Biochemist: This site mixes greasy helical side chains with polar loops, so a binder has to cover the one without stranding the hydrogen-bonding groups of the other. The target is the activation region of a vitamin B12-dependent methionine synthase from Bacillota, and we start from a 64-residue minibinder.

Target: MNINYDEVLHYLGYHNNHRPYENTKELITECISEIKGIAQKQYVYDIFDTEHKDGKILLKQSNVTLYGHDIAHHLKHSSKTALMAVTLGLEVDKRISLYLRINPTKGLILDACASAAVEALCDEVEGKIRLKAASEGLYITSRYSPGYGDLPLCLQGDIAAALDTYRKIGLAVTKDFLLAPRKSVIAIIGVQQVLPDKRGCGNKCKLCSAVNCQYRKGENFFE

Starting binder: MRRRRRIYRRLGRKIYRKLRRVMKLMDKLQRFQYFRRRRKFKKFRKRFQDAVFELLQLLEESDQ

The two are predicted to dock like this:
């Protein structure tokens, strides 16, 4: 697991050229190391044939139907859809809760490190999906999660069931449609012949941890 | 509860106020994640990040 220090700074509200003093930097480094030691990384994904019908998106071979204007736009060129789920495991959640009680500053820093870590795991799984799509001459969209735009949060339950996340990776969906462990992610990725625009990933390639980015392929010029 | 107050007193009054604000914003972020109030989620996430940054700056200043 490769936790990006600059991404941790972002979660802590650092921006522009702000940099922490040595004591805070040491605490961040310690928390990064602690997350690496206690995280129990697990993931699952699957890829479904996609049918666009009546403004809805049907994932064939599943009971999942996606609806909402924003997801329909996001997947408008997608012939297949990947569903993915990741988790860092319960020990990360427990450690953050402990520190928030006994050393709140460390608890906040550990929480930010865990957020960066779960995003790094998402990038890793997305990379696997990208390579699988590329082997078929296809591109992928950025990740899109339930609760963003007009995609209902309740779809977390349907996606978790379709991926069998509780049995496979210990990831449950609560009655309020939140994930347990809390440092977990469910995401939707389109698979398509058309290269998607960069709107979903933004323009911060220098801060991006993507190793196999389809927009930086053959790129690394010294301008 | 009593243990939380003891920790807060050792951080100093100014640091204690910032920490309290950060914890309130964290609680609100968790609640907004539970409900269909996603447009407010981005607003509170940014406020949370700003509050965390201010707390860390204050702690670094007190280390002088």

Structural biologist: The structures and binding effects here are all inferred by computation, not observed. The binder has two helices joined by a loop. Each step makes replacements in the parent sequence, the best binder so far, and is judged against it.

Biochemist: With glutamate in place of Arg38, glutamine in place of Leu56, valine in place of Leu59 and valine in place of Asp63, would binding suffer?

Structural biologist: Yes, badly, by prediction, and no reliable pose emerges. In the parent's second helix, Leu56 rests against target Leu12 and Tyr14, and Leu59 against target Thr105. Losing that nonpolar cover may matter, but the replacements cannot be separated.

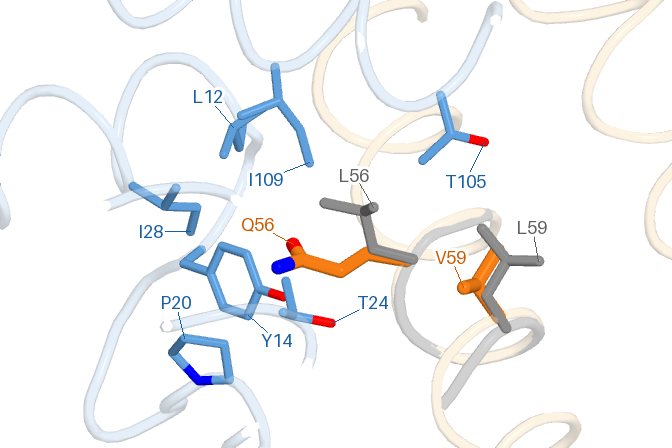
Glutamine in place of Leu56 and valine in place of Leu59, overlaid on the parent's pose near target Leu12, Tyr14 and Thr105, with old side chains gray, new ones orange and target residues blue. The close-ups each come from a single predicted structure, whose polar contacts are dashed; the text follows the consensus of the predictions, so the two can differ.

Biochemist: Tighter or looser with tyrosine in place of Met26?

Structural biologist: Much tighter, as modelled. Methionine, in the first helix, only grazes target Leu100, Leu108 and Asp111. Tyrosine settles against Leu100 and hydrogen-bonds to Asp111, while binder Met23 gains contact with target Leu108. A ring tipped with a hydroxyl seems to suit a greasy patch bordered by a carboxylate. This becomes the parent sequence.

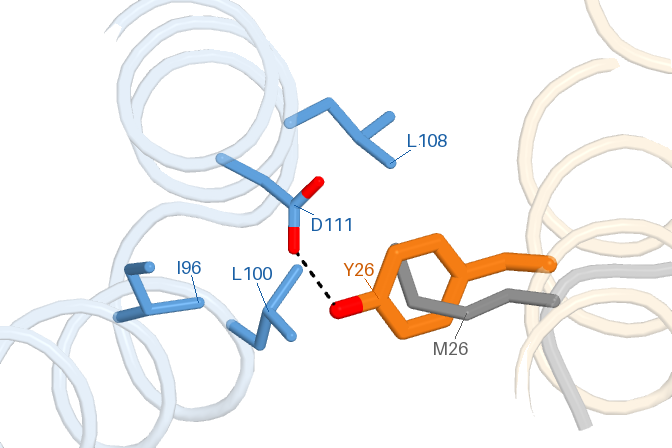
Tyrosine in place of Met26, beside target Leu100, Leu108 and Asp111.

Biochemist: Any penalty from alanine in place of Asp63?

Structural biologist: None predicted, and no bonus either. Both merely brush target Asn23, so the parent stays.

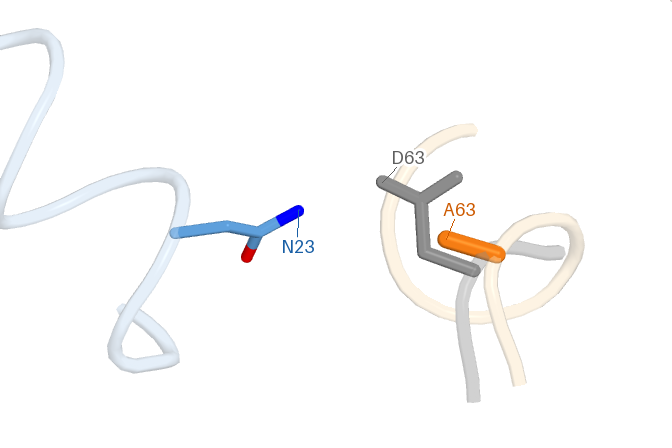
Alanine in place of Asp63, near target Asn23.

Biochemist: Would you expect asparagine in place of Leu56 to destabilise the complex?

Structural biologist: Yes, it is likely much less stable, with no dependable pose. A short polar amide is probably a poor substitute for leucine against target Leu12 and Tyr14.

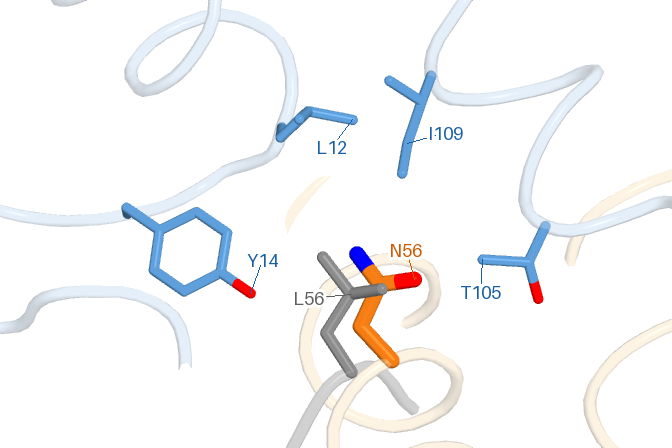
Asparagine in place of Leu56, with target Leu12, Tyr14, Thr105 and Ile109.

Biochemist: Would binding suffer with arginine in place of Lys42?

Structural biologist: No, it is predicted to hold steady. Neither side chain has a lasting hold on the target, and we keep the parent.

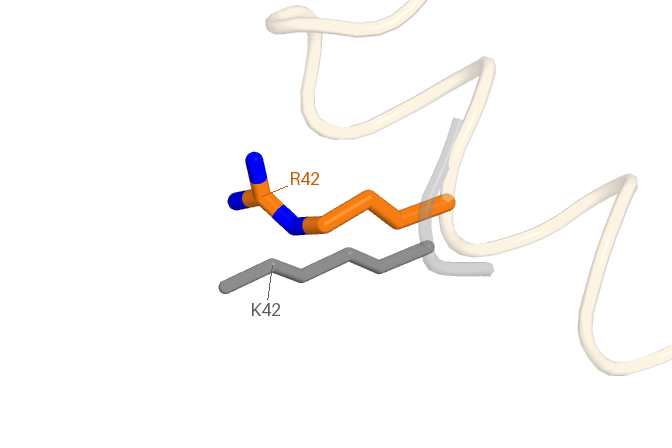
Arginine in place of Lys42, with no target residue close enough to draw.

Biochemist: Take lysine in place of Arg4, lysine in place of Phe35, methionine in place of Phe53 and methionine in place of Leu56. Tighter or looser?

Structural biologist: Far looser, in the prediction. Phe53 lies against target Gly13, Tyr14 and His18, with a backbone hydrogen bond to Leu12; methionine loses both that bond and His18. Met56 trades target Leu12 for Thr105 and Ile109, and Lys4 lets go of target Arg101. Any of these could contribute.

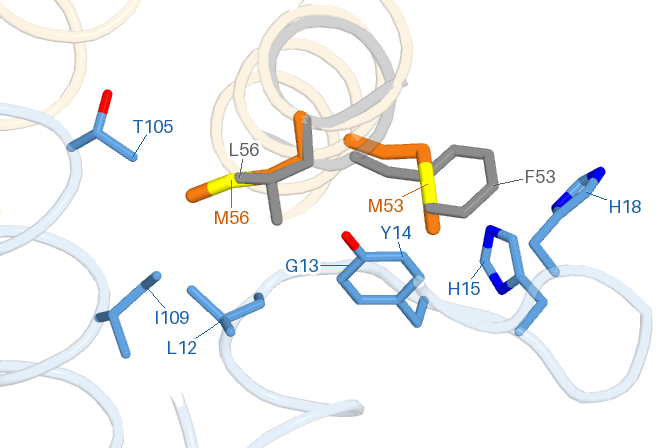
Methionines in place of Phe53 and Leu56, near target Leu12, Gly13, Tyr14 and His18.

Biochemist: Any penalty from isoleucine in place of Arg4, threonine in place of Tyr34, valine in place of Arg36 and tyrosine in place of Phe48?

Structural biologist: No computed penalty or bonus, so the parent stands. Position 34 gives up its packing on target Leu153 and Leu178, and position 48 loosens from Leu108. Meanwhile Ile4 reaches target Pro104 and binder Tyr8 hydrogen-bonds to target Thr105, so losses and gains may cancel.

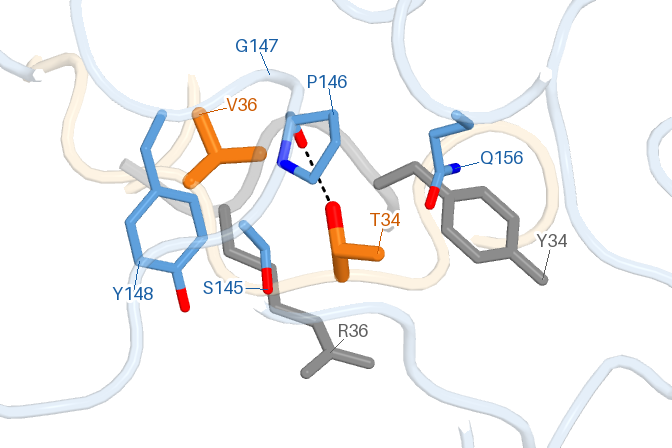
Threonine in place of Tyr34 and valine in place of Arg36, with the old binder overlaid on the new pose near target Ser145, Pro146 and Gln156.

Biochemist: Would you expect histidine in place of Arg38 to destabilise the complex?

Structural biologist: No, stability likely stays the same, and so does the parent. This loop arginine only skims target Gly147 and Gly149. Histidine makes no lasting contact, though binder Arg36 picks up a hydrogen bond to the backbone of target Pro146.

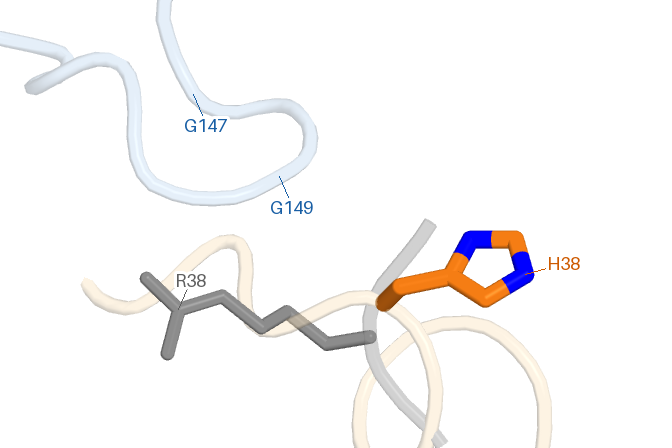
Histidine in place of Arg38, near target Gly147 and Gly149.

Biochemist: With tyrosine in place of Gln49, glycine in place of Phe53, tyrosine in place of Leu56 and histidine in place of Leu59, would binding suffer?

Structural biologist: Yes, severely, by prediction; no convincing pose remains. Glycine removes the ring lying on target Gly13, Tyr14 and His18 and tends to weaken helices. That is plausible harm, but the result judges no single replacement.

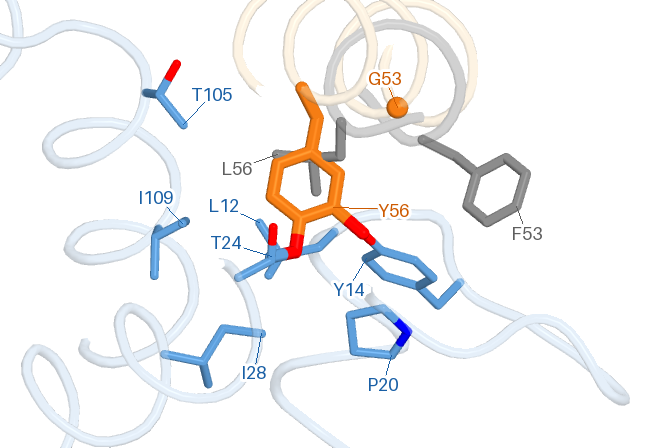
Tyrosine in place of Leu56 and glycine in place of Phe53, with target Leu12, Tyr14, Thr105 and Ile109.

Biochemist: Tighter or looser after proline in place of Leu19, histidine in place of Arg36, asparagine in place of Gln49 and serine in place of Gln57?

Structural biologist: Much looser, as modelled, without a trustworthy pose. Leu19 covers target Pro104, while the others touch lightly at most. Proline could both lose that contact and kink the first helix, though it is not isolated here.

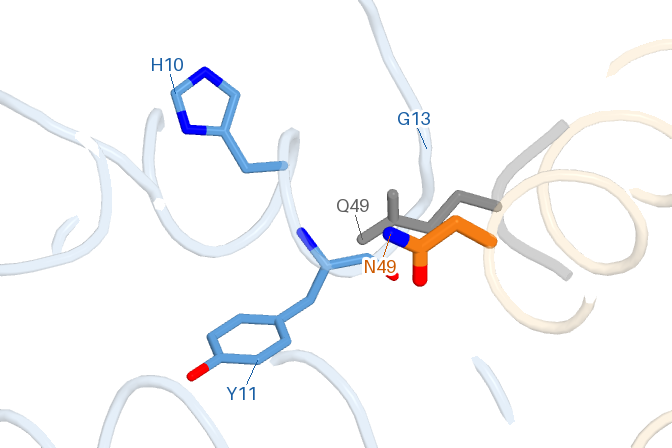
Asparagine in place of Gln49, near target His10, Tyr11 and Gly13.

Biochemist: Any penalty from phenylalanine in place of Tyr26, isoleucine in place of Arg37, alanine in place of Glu60 and phenylalanine in place of Asp63?

Structural biologist: Yes, a predicted penalty. Phe26 keeps the packing but lacks the hydroxyl that bonds to target Asp111. Ala60 forfeits glutamate's hydrogen bonds to target Thr24 and the Tyr21 backbone. Binder Glu61 gains a bond to target Tyr21, apparently too little to compensate.

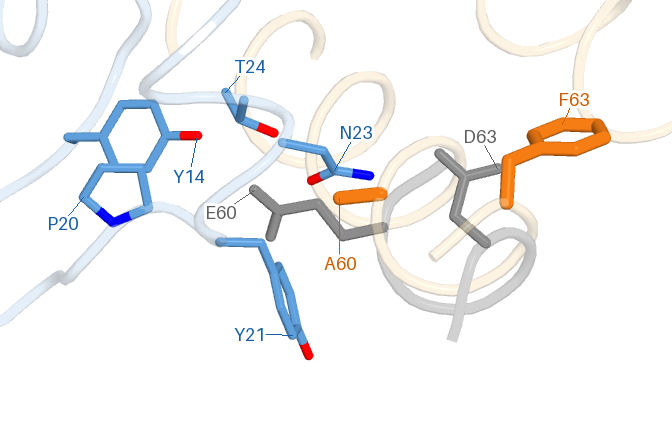
Alanine in place of Glu60 and phenylalanine in place of Asp63, near target Tyr21, Asn23 and Thr24.

Biochemist: Would you expect aspartate in place of Glu60 to destabilise the complex?

Structural biologist: No, it is likely about as stable. The shorter carboxylate keeps the hydrogen bonds to target Tyr21 and Thr24, so either length seems to serve. The parent is unchanged.

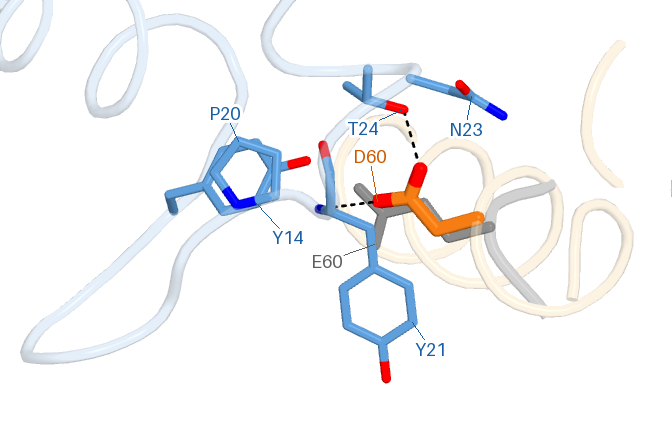
Aspartate in place of Glu60, beside target Tyr21 and Thr24.

Biochemist: With phenylalanine in place of Met23, glutamine in place of Tyr34, asparagine in place of Gln57 and serine in place of Leu59, would binding suffer?

Structural biologist: Yes, a large loss is predicted. Phe23 swaps target Leu108 for Pro104, Gln34 loses tyrosine's packing on target Leu153 and Leu178, and Ser59 scarcely reaches target Thr105. Nonpolar contact thins in several places, so the blame is unassigned.

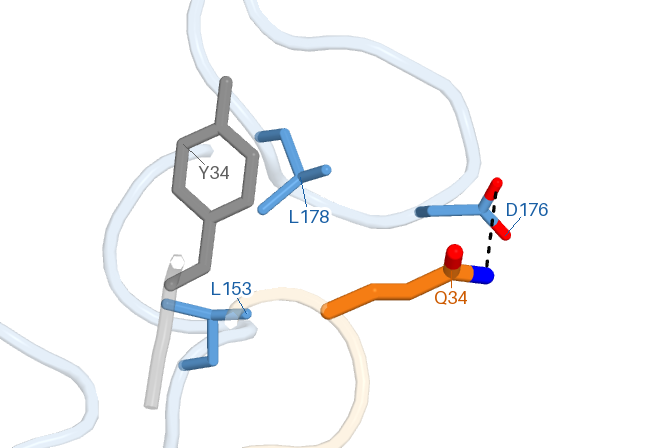
Glutamine in place of Tyr34, with the old binder overlaid on the new pose near target Leu153, Asp176 and Leu178.

Biochemist: Tighter or looser with proline in place of Arg10, leucine in place of Tyr26, glycine in place of Gln49 and glutamine in place of Phe53?

Structural biologist: Far looser, computationally, with no credible pose. The rings that meet target Asp111 and Tyr14 both go, and each helix acquires a residue that tends to disrupt it. Either change might suffice.

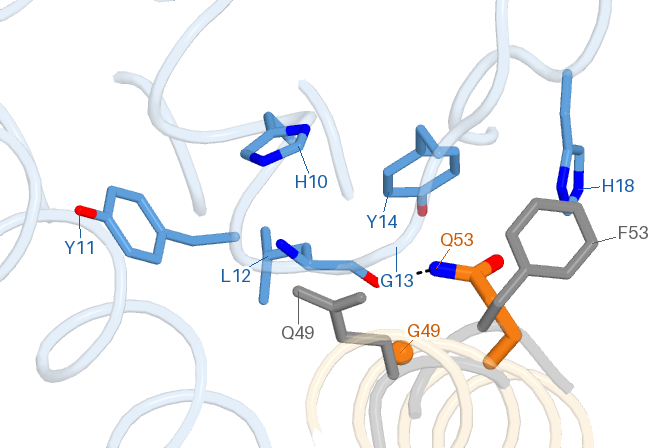
Glutamine in place of Phe53 and glycine in place of Gln49, with target His10, Leu12, Gly13, Tyr14 and His18.

Biochemist: Any penalty from glutamine in place of Tyr34, histidine in place of Arg38, arginine in place of Lys42 and aspartate in place of Glu60?

Structural biologist: None; the prediction is a bonus, and all are carried into the new parent sequence. Asp60 keeps its hydrogen bonds, and Arg36 again bonds to target Pro146, but Gln34 has only glancing contacts. The other three replacements were neutral alone, which points to Gln34 or the combination. The contacts do not explain the gain.

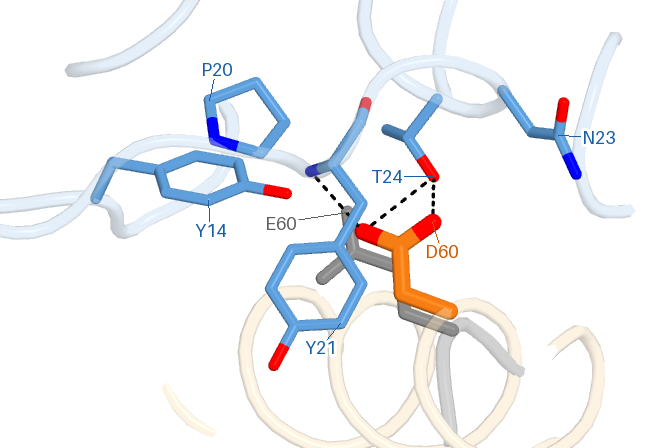
Aspartate in place of Glu60, with target Pro20, Tyr21 and Thr24.

Biochemist: Would you expect glutamine in place of Arg37, valine in place of Phe48, tyrosine in place of Leu56 and arginine in place of Gln57 to destabilise the complex?

Structural biologist: No, it is likely stabilised, and this becomes the parent sequence. Tyr56 leaves target Leu12 and Tyr14 to lie against Thr105, Leu108 and Ile109, hydrogen-bonding to the Thr105 backbone. Gln37 bonds to the backbone of target Gly149 and Leu151, and binder Gln49 to that of target His10. These gains may outweigh Val48 losing target Leu108. Tyr56 also appeared in a much weaker prediction earlier, so its companions evidently matter.

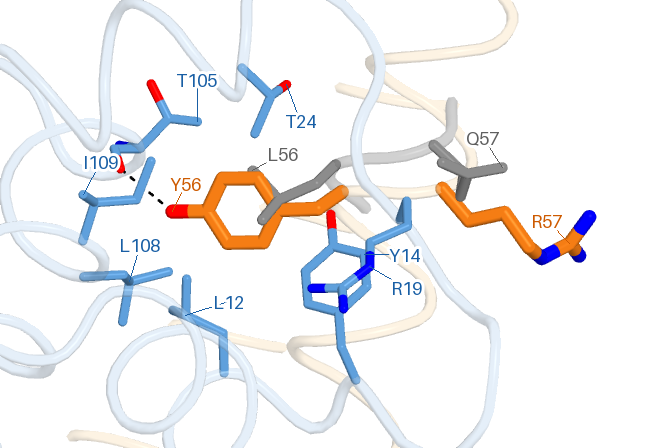
Tyrosine in place of Leu56 and arginine in place of Gln57, with target Tyr14, Thr105, Leu108 and Ile109.

Biochemist: With threonine in place of Leu19, would binding suffer?

Structural biologist: Yes, greatly, by prediction, and the pose becomes uncertain. Leucine covers target Pro104 and Thr105. Threonine is shorter, more polar and less comfortable in a helix, so it probably cannot do that job.

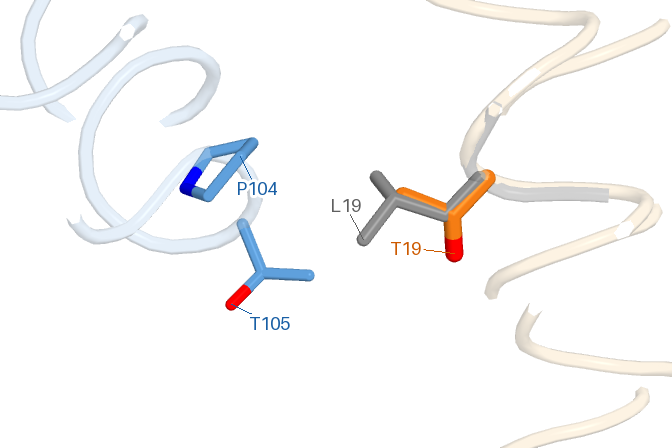
Threonine in place of Leu19, overlaid on the parent's pose beside target Pro104 and Thr105.

Biochemist: Tighter or looser after isoleucine in place of Val22, leucine in place of Phe53, leucine in place of Tyr56 and isoleucine in place of Gln64?

Structural biologist: Much looser, as modelled, and the binder shifts. Leu53 loses target His18 and the backbone bond to Leu12, Leu56 loses target Thr105 and Leu108, and Ile64 leaves target Tyr21. Leucine at 56 served earlier parents, so it is unlikely to be the whole explanation.

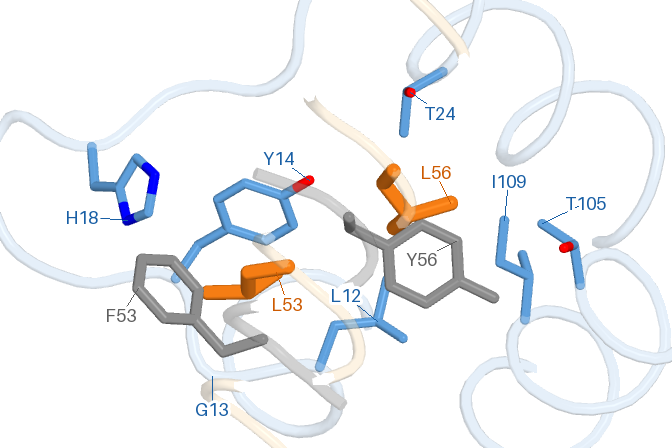
Leucines in place of Tyr56 and Phe53, near target Leu12, Tyr14, His18, Thr105 and Ile109.

Biochemist: Which design comes out best?

Structural biologist: The parent carrying Tyr26, Gln34, Gln37, His38, Arg42, Val48, Tyr56, Arg57 and Asp60. Its modelled interface is confident, and it is predicted to bind far better than the start.

Final binder: MRRRRRIYRRLGRKIYRKLRRVMKLYDKLQRFQQFRQHRKFRKFRKRVQDAVFELYRLLDESDQ

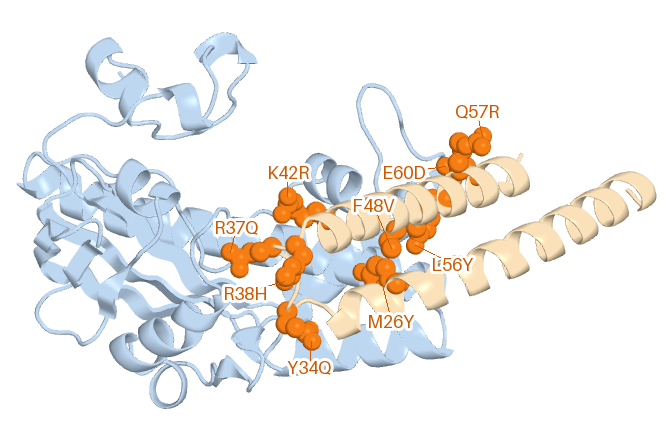
The whole final complex, with the target pale blue, the binder pale orange and side chains that differ from the start as orange spheres.

Biochemist: So what does this target want?

Structural biologist: The predictions favor nonpolar cover with well-placed hydrogen bonds at its edges. On the binder's first helix, that means leucine at 19 over target Pro104 and Thr105, and tyrosine at 26 bridging target Leu100 and Asp111. On the second, it means a large, mostly nonpolar residue at 56, with tyrosine reaching the target's Thr105 to Ile109 stretch.

Evidence from combined replacements also favors keeping Met23, Phe53 and Leu59, a carboxylate at 60 for target Tyr21 and Thr24, and glutamine at 37 for the target's loop backbone. Binder positions 38, 42 and 63 look tolerant. The predictions argue against small polar residues at 19 or 56 and, less directly, against removing the ring at 53 or putting proline or glycine in the helices.